# Tuning a nanobody against a mechanosensitive channel

The target is the small-conductance mechanosensitive channel from Alphaproteobacteria.

Target sequence: MIIPNGQAWGDVITNYSANPTRRVDFAFSIDYGDDIDKAMEVIRETLMADERVRPEPEIFMAVTAHGESSVDLTARVWVETGDYWAVYFAGLKNVKEAFDKNGISIPYPHRVNIAKKG

Starting nanobody, numbered sequentially along its chain: QVQLQESGGGLVQPGGSLRLSCAASGSISHIIRKGWYRQDPGKGRELVALIYSSGRIYYAGSVKGRFTISRDNAKNTVYLEMSSLKPEDTAVYYCNALILLETGIPFSFWGQGTQVTVSS

All structures and binding outcomes here are computed predictions, and none has been measured.

## R33Y

The binder's R33, in CDR1, only grazes target M48. What does R33Y do to binding? The prediction is an improvement, and this mutant becomes the running best. Y33 rests against M48, suggesting that a ring suits the nonpolar methionine. Elsewhere, binder R56 gains packing and a salt bridge with target E51, while binder Y58 stops packing against target E56.

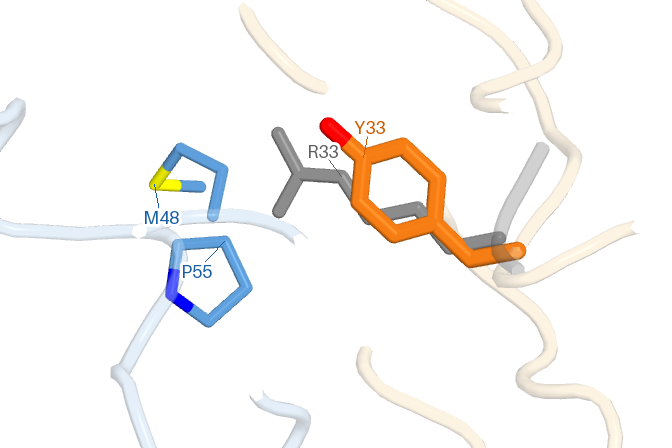
R33Y is shown with the old side chain gray, the new one orange, and target M48 and P55 blue. Each close-up shows one of several predicted models, with close polar atoms joined by dashes; some don't hold up in repeat predictions, and the text doesn't count them.

## I105L

In CDR3, I105 leans on target K101. Does I105L help or harm predicted binding? Neither, really, so isoleucine stays. Leucine touches both K101 and target A98, and the two similar side chains seem interchangeable here.

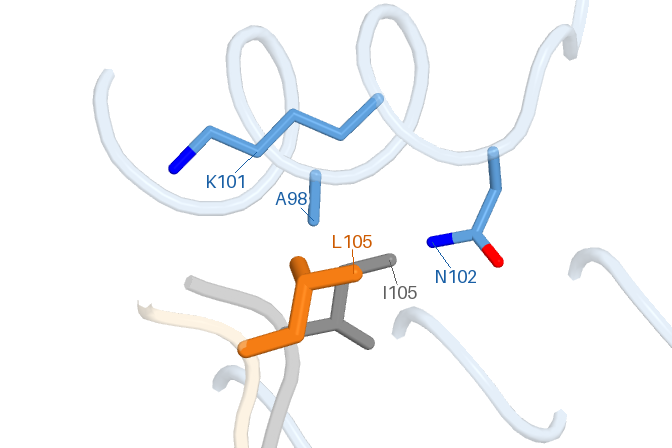
I105L appears with target A98, K101 and N102.

## L98Y

L98 of CDR3 sits against target E45, M48 and A49. Should we worry about L98Y? Yes, binding is predicted to worsen greatly. The mutant has no reliable bound arrangement, possibly because tyrosine is too bulky for the space leucine fills.

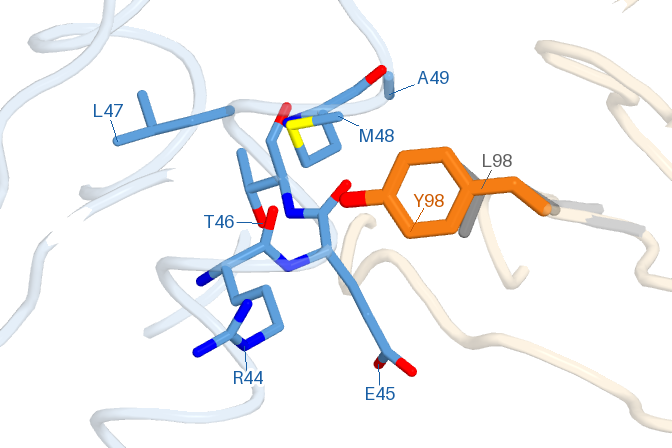
L98Y is laid onto the earlier design's pose, beside target R44, E45, T46, L47, M48 and A49.

## S54Y

S54, in CDR2, hydrogen-bonds to target E51. Does S54Y make the binder stickier? No, it is predicted to be less sticky. Its placement on the target becomes uncertain, and a likely reason is that the much longer tyrosine cannot put its hydroxyl where serine does.

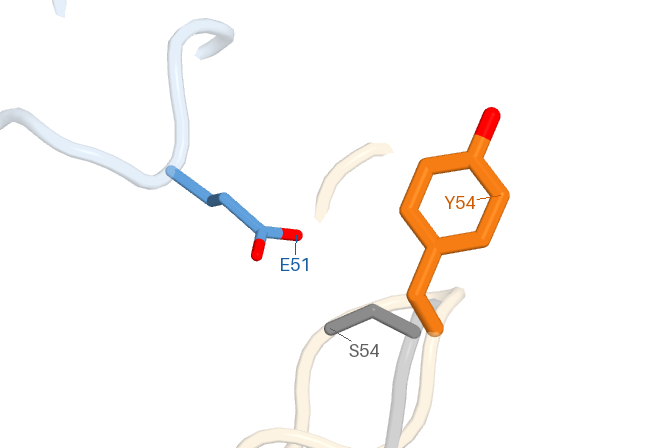
S54Y is overlaid on the earlier design's pose, next to target E51.

## Y52V

Y52, also in CDR2, lies against target E51. What is the outcome of Y52V? A large reduction in predicted binding. No dependable complex emerges, perhaps because the short valine cannot cover the surface that the ring does.

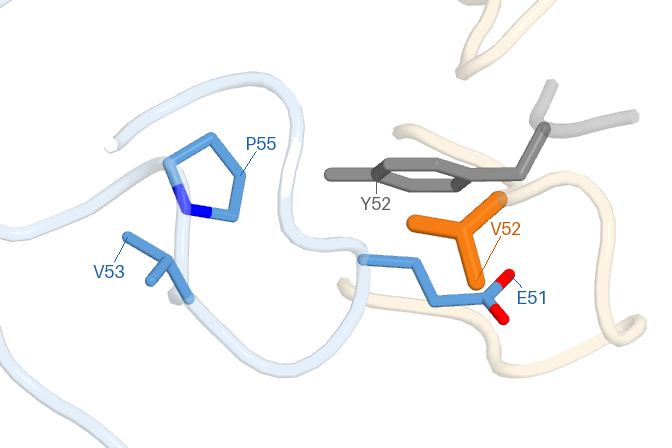
Y52V is drawn with target E51, V53 and P55.

## P106G

P106 in CDR3 contacts E45 and A49 on a target helix. Put plainly, does P106G help or harm? It harms predicted binding badly, and the mutant cannot be placed with confidence. Glycine removes the packing ring and probably loosens a loop that proline holds in shape.

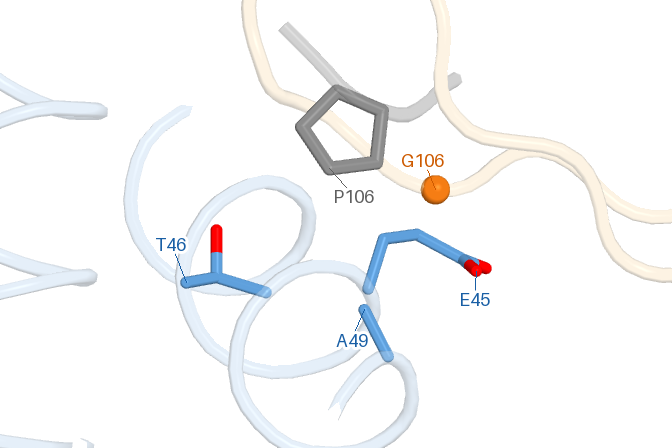
P106G is seen alongside target E45, T46 and A49.

## K34S

K34 of CDR1 makes no lasting contact with the target. Should we worry about K34S? No, it is expected to enhance binding, and the running best becomes R33Y/K34S. Serine makes no lasting contact either. Binder Y58 regains its packing on target E56, while binder R56 loses its salt bridge to target E51. The benefit may be indirect, since these contacts do not clearly explain it.

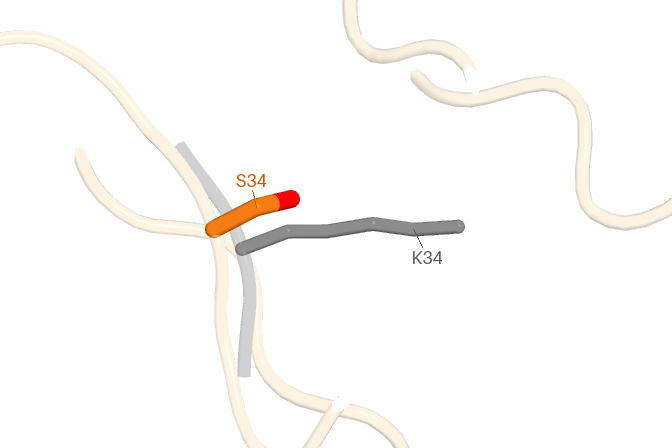
K34S is shown with no target residue near enough to draw.

## L50Y

L50, in CDR2, rests on P55 in a target loop. Is the binder stickier with L50Y? No, the prediction is that it is far less sticky. The mutant finds no convincing position, which suggests too little room beside P55 for a large, rigid ring.

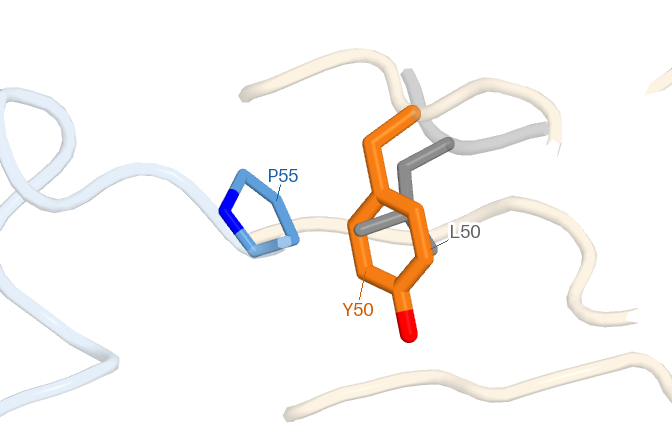
L50Y appears next to target P55.

## Y33F

The binder's Y33 lies against target M48. How does binding fare with Y33F? No meaningful shift is predicted, so tyrosine stays. Phenylalanine keeps the M48 contact, and the salt bridge from binder R56 to target E51 returns. The ring, more than the hydroxyl, appears to be what counts.

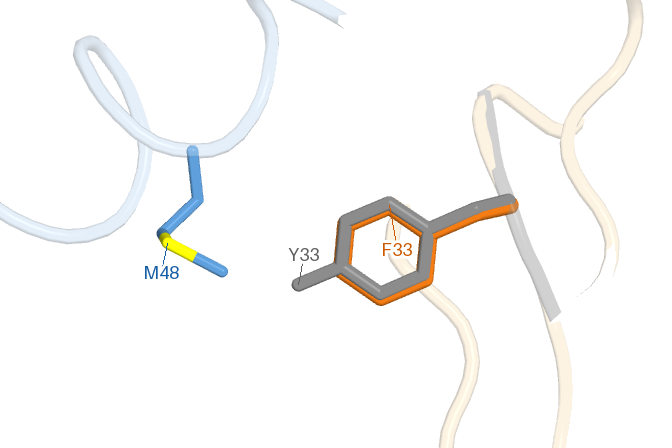
Y33F is drawn beside target M48.

## T103Y

T103 in CDR3 just brushes target K101. Does T103Y help or harm? Neither, as modelled, and threonine is kept. Tyrosine also only brushes K101, so this position probably lies too far toward the rim for extra bulk to matter.

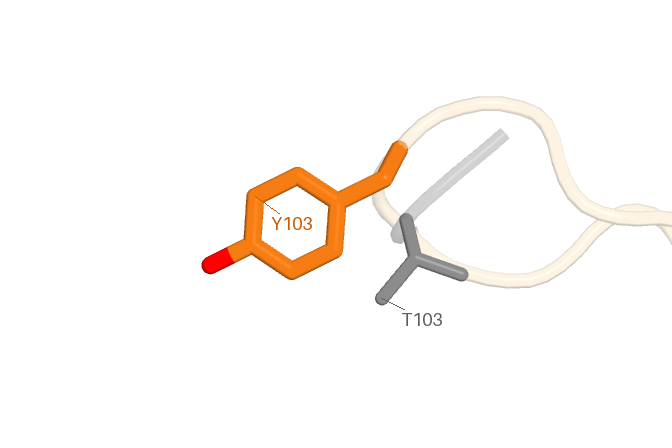
T103Y is shown with no target residue within drawing distance.

## S108H

S108 of CDR3 touches target E45 and forms a backbone hydrogen bond with it. Is S108H cause for concern? Yes, binding is predicted to worsen. Histidine hydrogen-bonds to E45 and packs against it and target M48, but binder I105 loses its packing on target K101. The larger side chain may push the loop out of position.

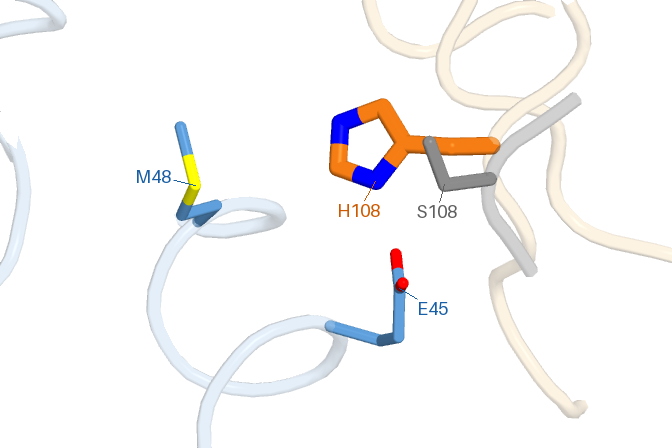
S108H appears with target E45 and M48.

## L50R

The binder's L50 sits on target P55. Does L50R make the binder stickier? No, it is computed to be about equally sticky, so leucine stays. Arginine only skims target M48 and P55, and target E56 loses its packing with binder L47 and its hydrogen bond with binder Y58. A flexible chain can perhaps bend aside where tyrosine cannot.

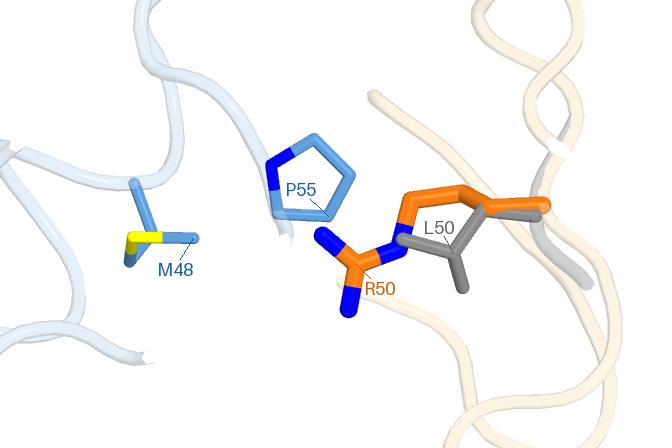
L50R is seen with target M48 and P55.

## Y52H

The binder's Y52 packs against target E51. What does Y52H do to binding? A large reduction is predicted. Histidine touches target A49 and E51 and hydrogen-bonds to the A49 backbone, yet binder I105 and P106 lose their packing on target K101 and A49, respectively. Since valine also fares poorly, the full tyrosine side chain may be needed to seat the binder.

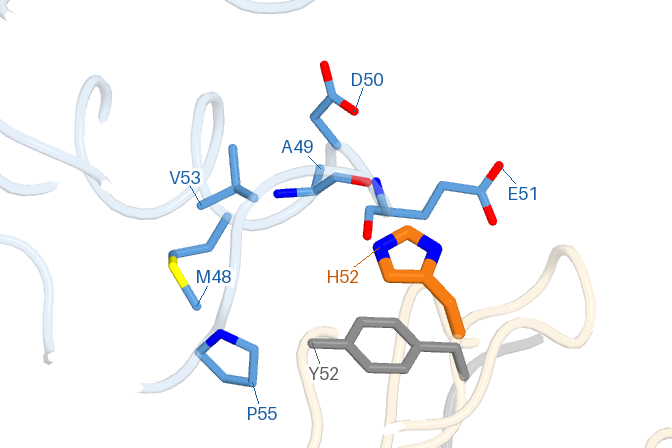
Y52H is drawn among target M48, A49, D50, E51, V53 and P55.

## S108R

The binder's S108 meets target E45 through packing and a backbone hydrogen bond. Does S108R help or harm? It harms predicted binding. Arginine touches E45 but brings its positive charge close to target R44. Binder Y58 loses its hydrogen bond to target E56, and binder P106 its packing on target A49. As with histidine, size is a likely problem, here perhaps compounded by repulsion.

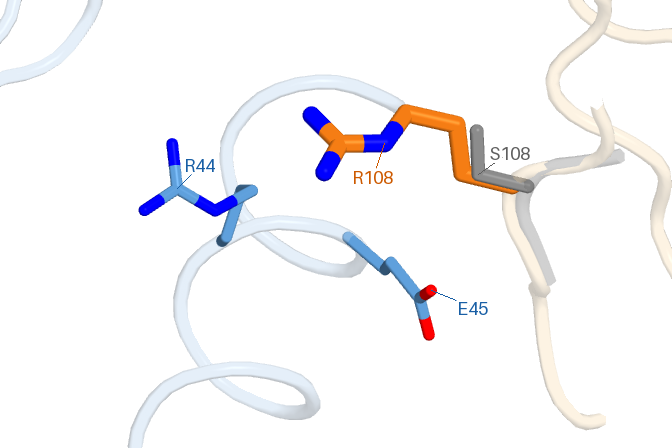
S108R appears beside target R44 and E45.

## L98K

The binder's L98 nestles against target E45, M48 and A49. Should we worry about L98K? Yes, binding is expected to be far worse. Lysine forms a salt bridge with E45 and still touches M48 and A49, while binder S108 trades packing on E45 for a hydrogen bond. The ion pair may not repay the cost of burying a charge. Together with the tyrosine result, this suggests a snug site suited to a nonpolar chain.

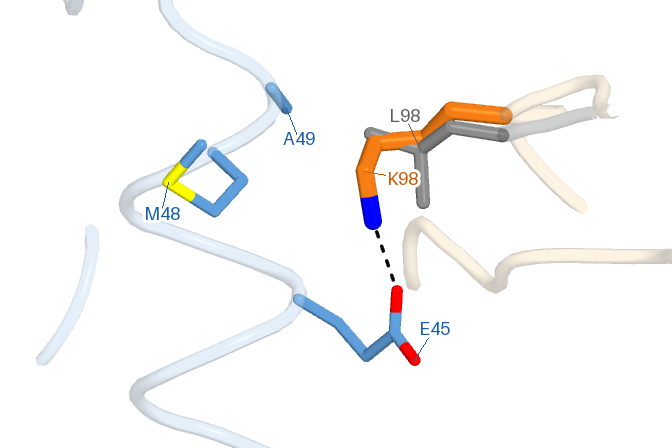
L98K is shown with target E45, M48 and A49.

## S53H

S53 in CDR2 makes only glancing contact with target E51. Is the binder stickier with S53H? No, it is predicted to be about equally sticky, and serine stays. Histidine hardly reaches E51 either, so this side chain probably contributes little.

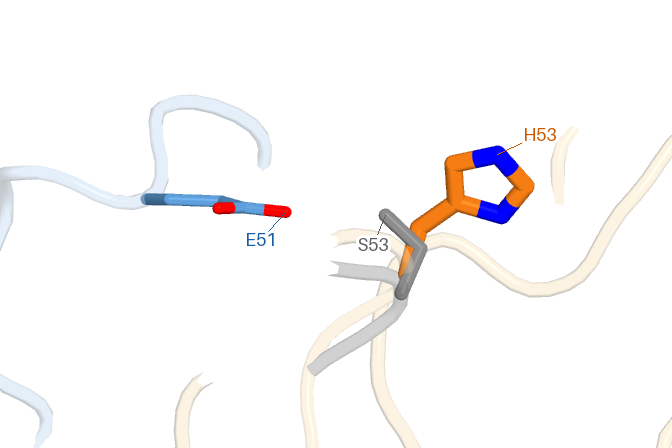
S53H is drawn next to target E51.

## F107R

F107 of CDR3 lightly touches target E41 and E45. What is the binding outcome of F107R? A predicted improvement, and the replacement joins the running best. Arginine forms a salt bridge with E45 and a hydrogen bond to target N102. A long, positive side chain likely suits this acidic patch better than a nonpolar ring.

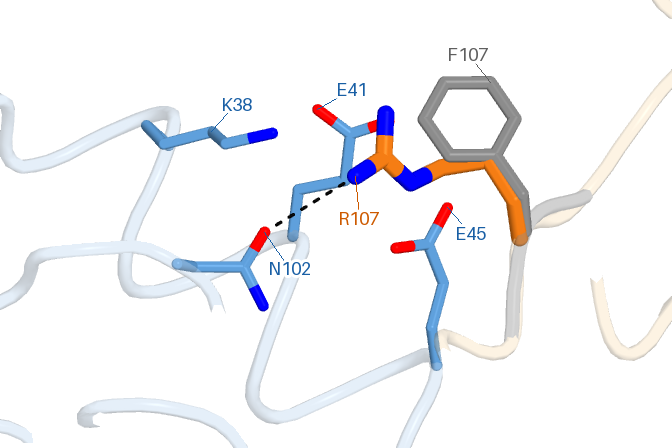
F107R appears with target K38, E41, E45 and N102.

## R33Y/K34S/F107R

This combination is the best design overall. It is predicted to bind far better than the start, with moderate confidence in the modelled interface.

Final sequence: QVQLQESGGGLVQPGGSLRLSCAASGSISHIIYSGWYRQDPGKGRELVALIYSSGRIYYAGSVKGRFTISRDNAKNTVYLEMSSLKPEDTAVYYCNALILLETGIPRSFWGQGTQVTVSS

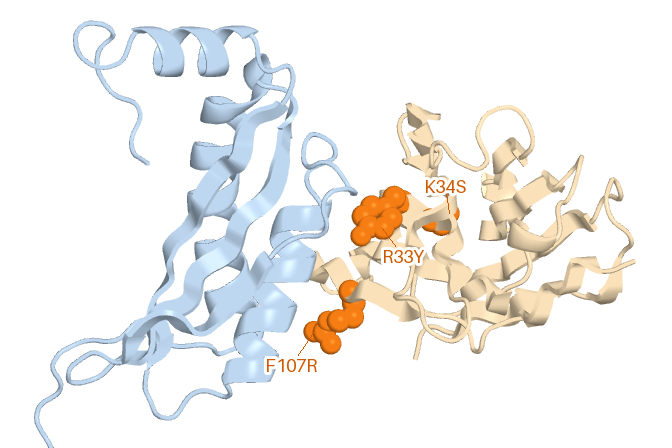
The whole final complex is shown with the target pale blue, the binder pale orange, and the R33Y/K34S/F107R side chains as orange spheres.

## What this target wants from a binder

On the target helix bearing E45, M48 and A49, the predictions favor nonpolar cover from the binder: an aromatic ring at 33, leucine at 98 and proline at 106, with I32 also touching A49. Around that patch they favor arginine at 107 to pair with target E45, a small serine at 108, and isoleucine or leucine at 105 against target K101.

Along the adjoining target loop, they favor binder Y52 and S54 against E51. Binder L47, L50 and Y58 cover target P55, and position 50 also tolerates arginine. Away from direct contact, serine is preferred to lysine at binder position 34, while the replacements tried at 53 and 103 change little.

The predictions disfavor tyrosine at binder positions 50, 54 and 98, bulk at 108, smaller residues at 52, and glycine at 106. They also suggest that a new polar contact is worthwhile only where the side chain fits: a salt bridge to target E45 accompanies a gain at binder position 107 but a large loss at 98.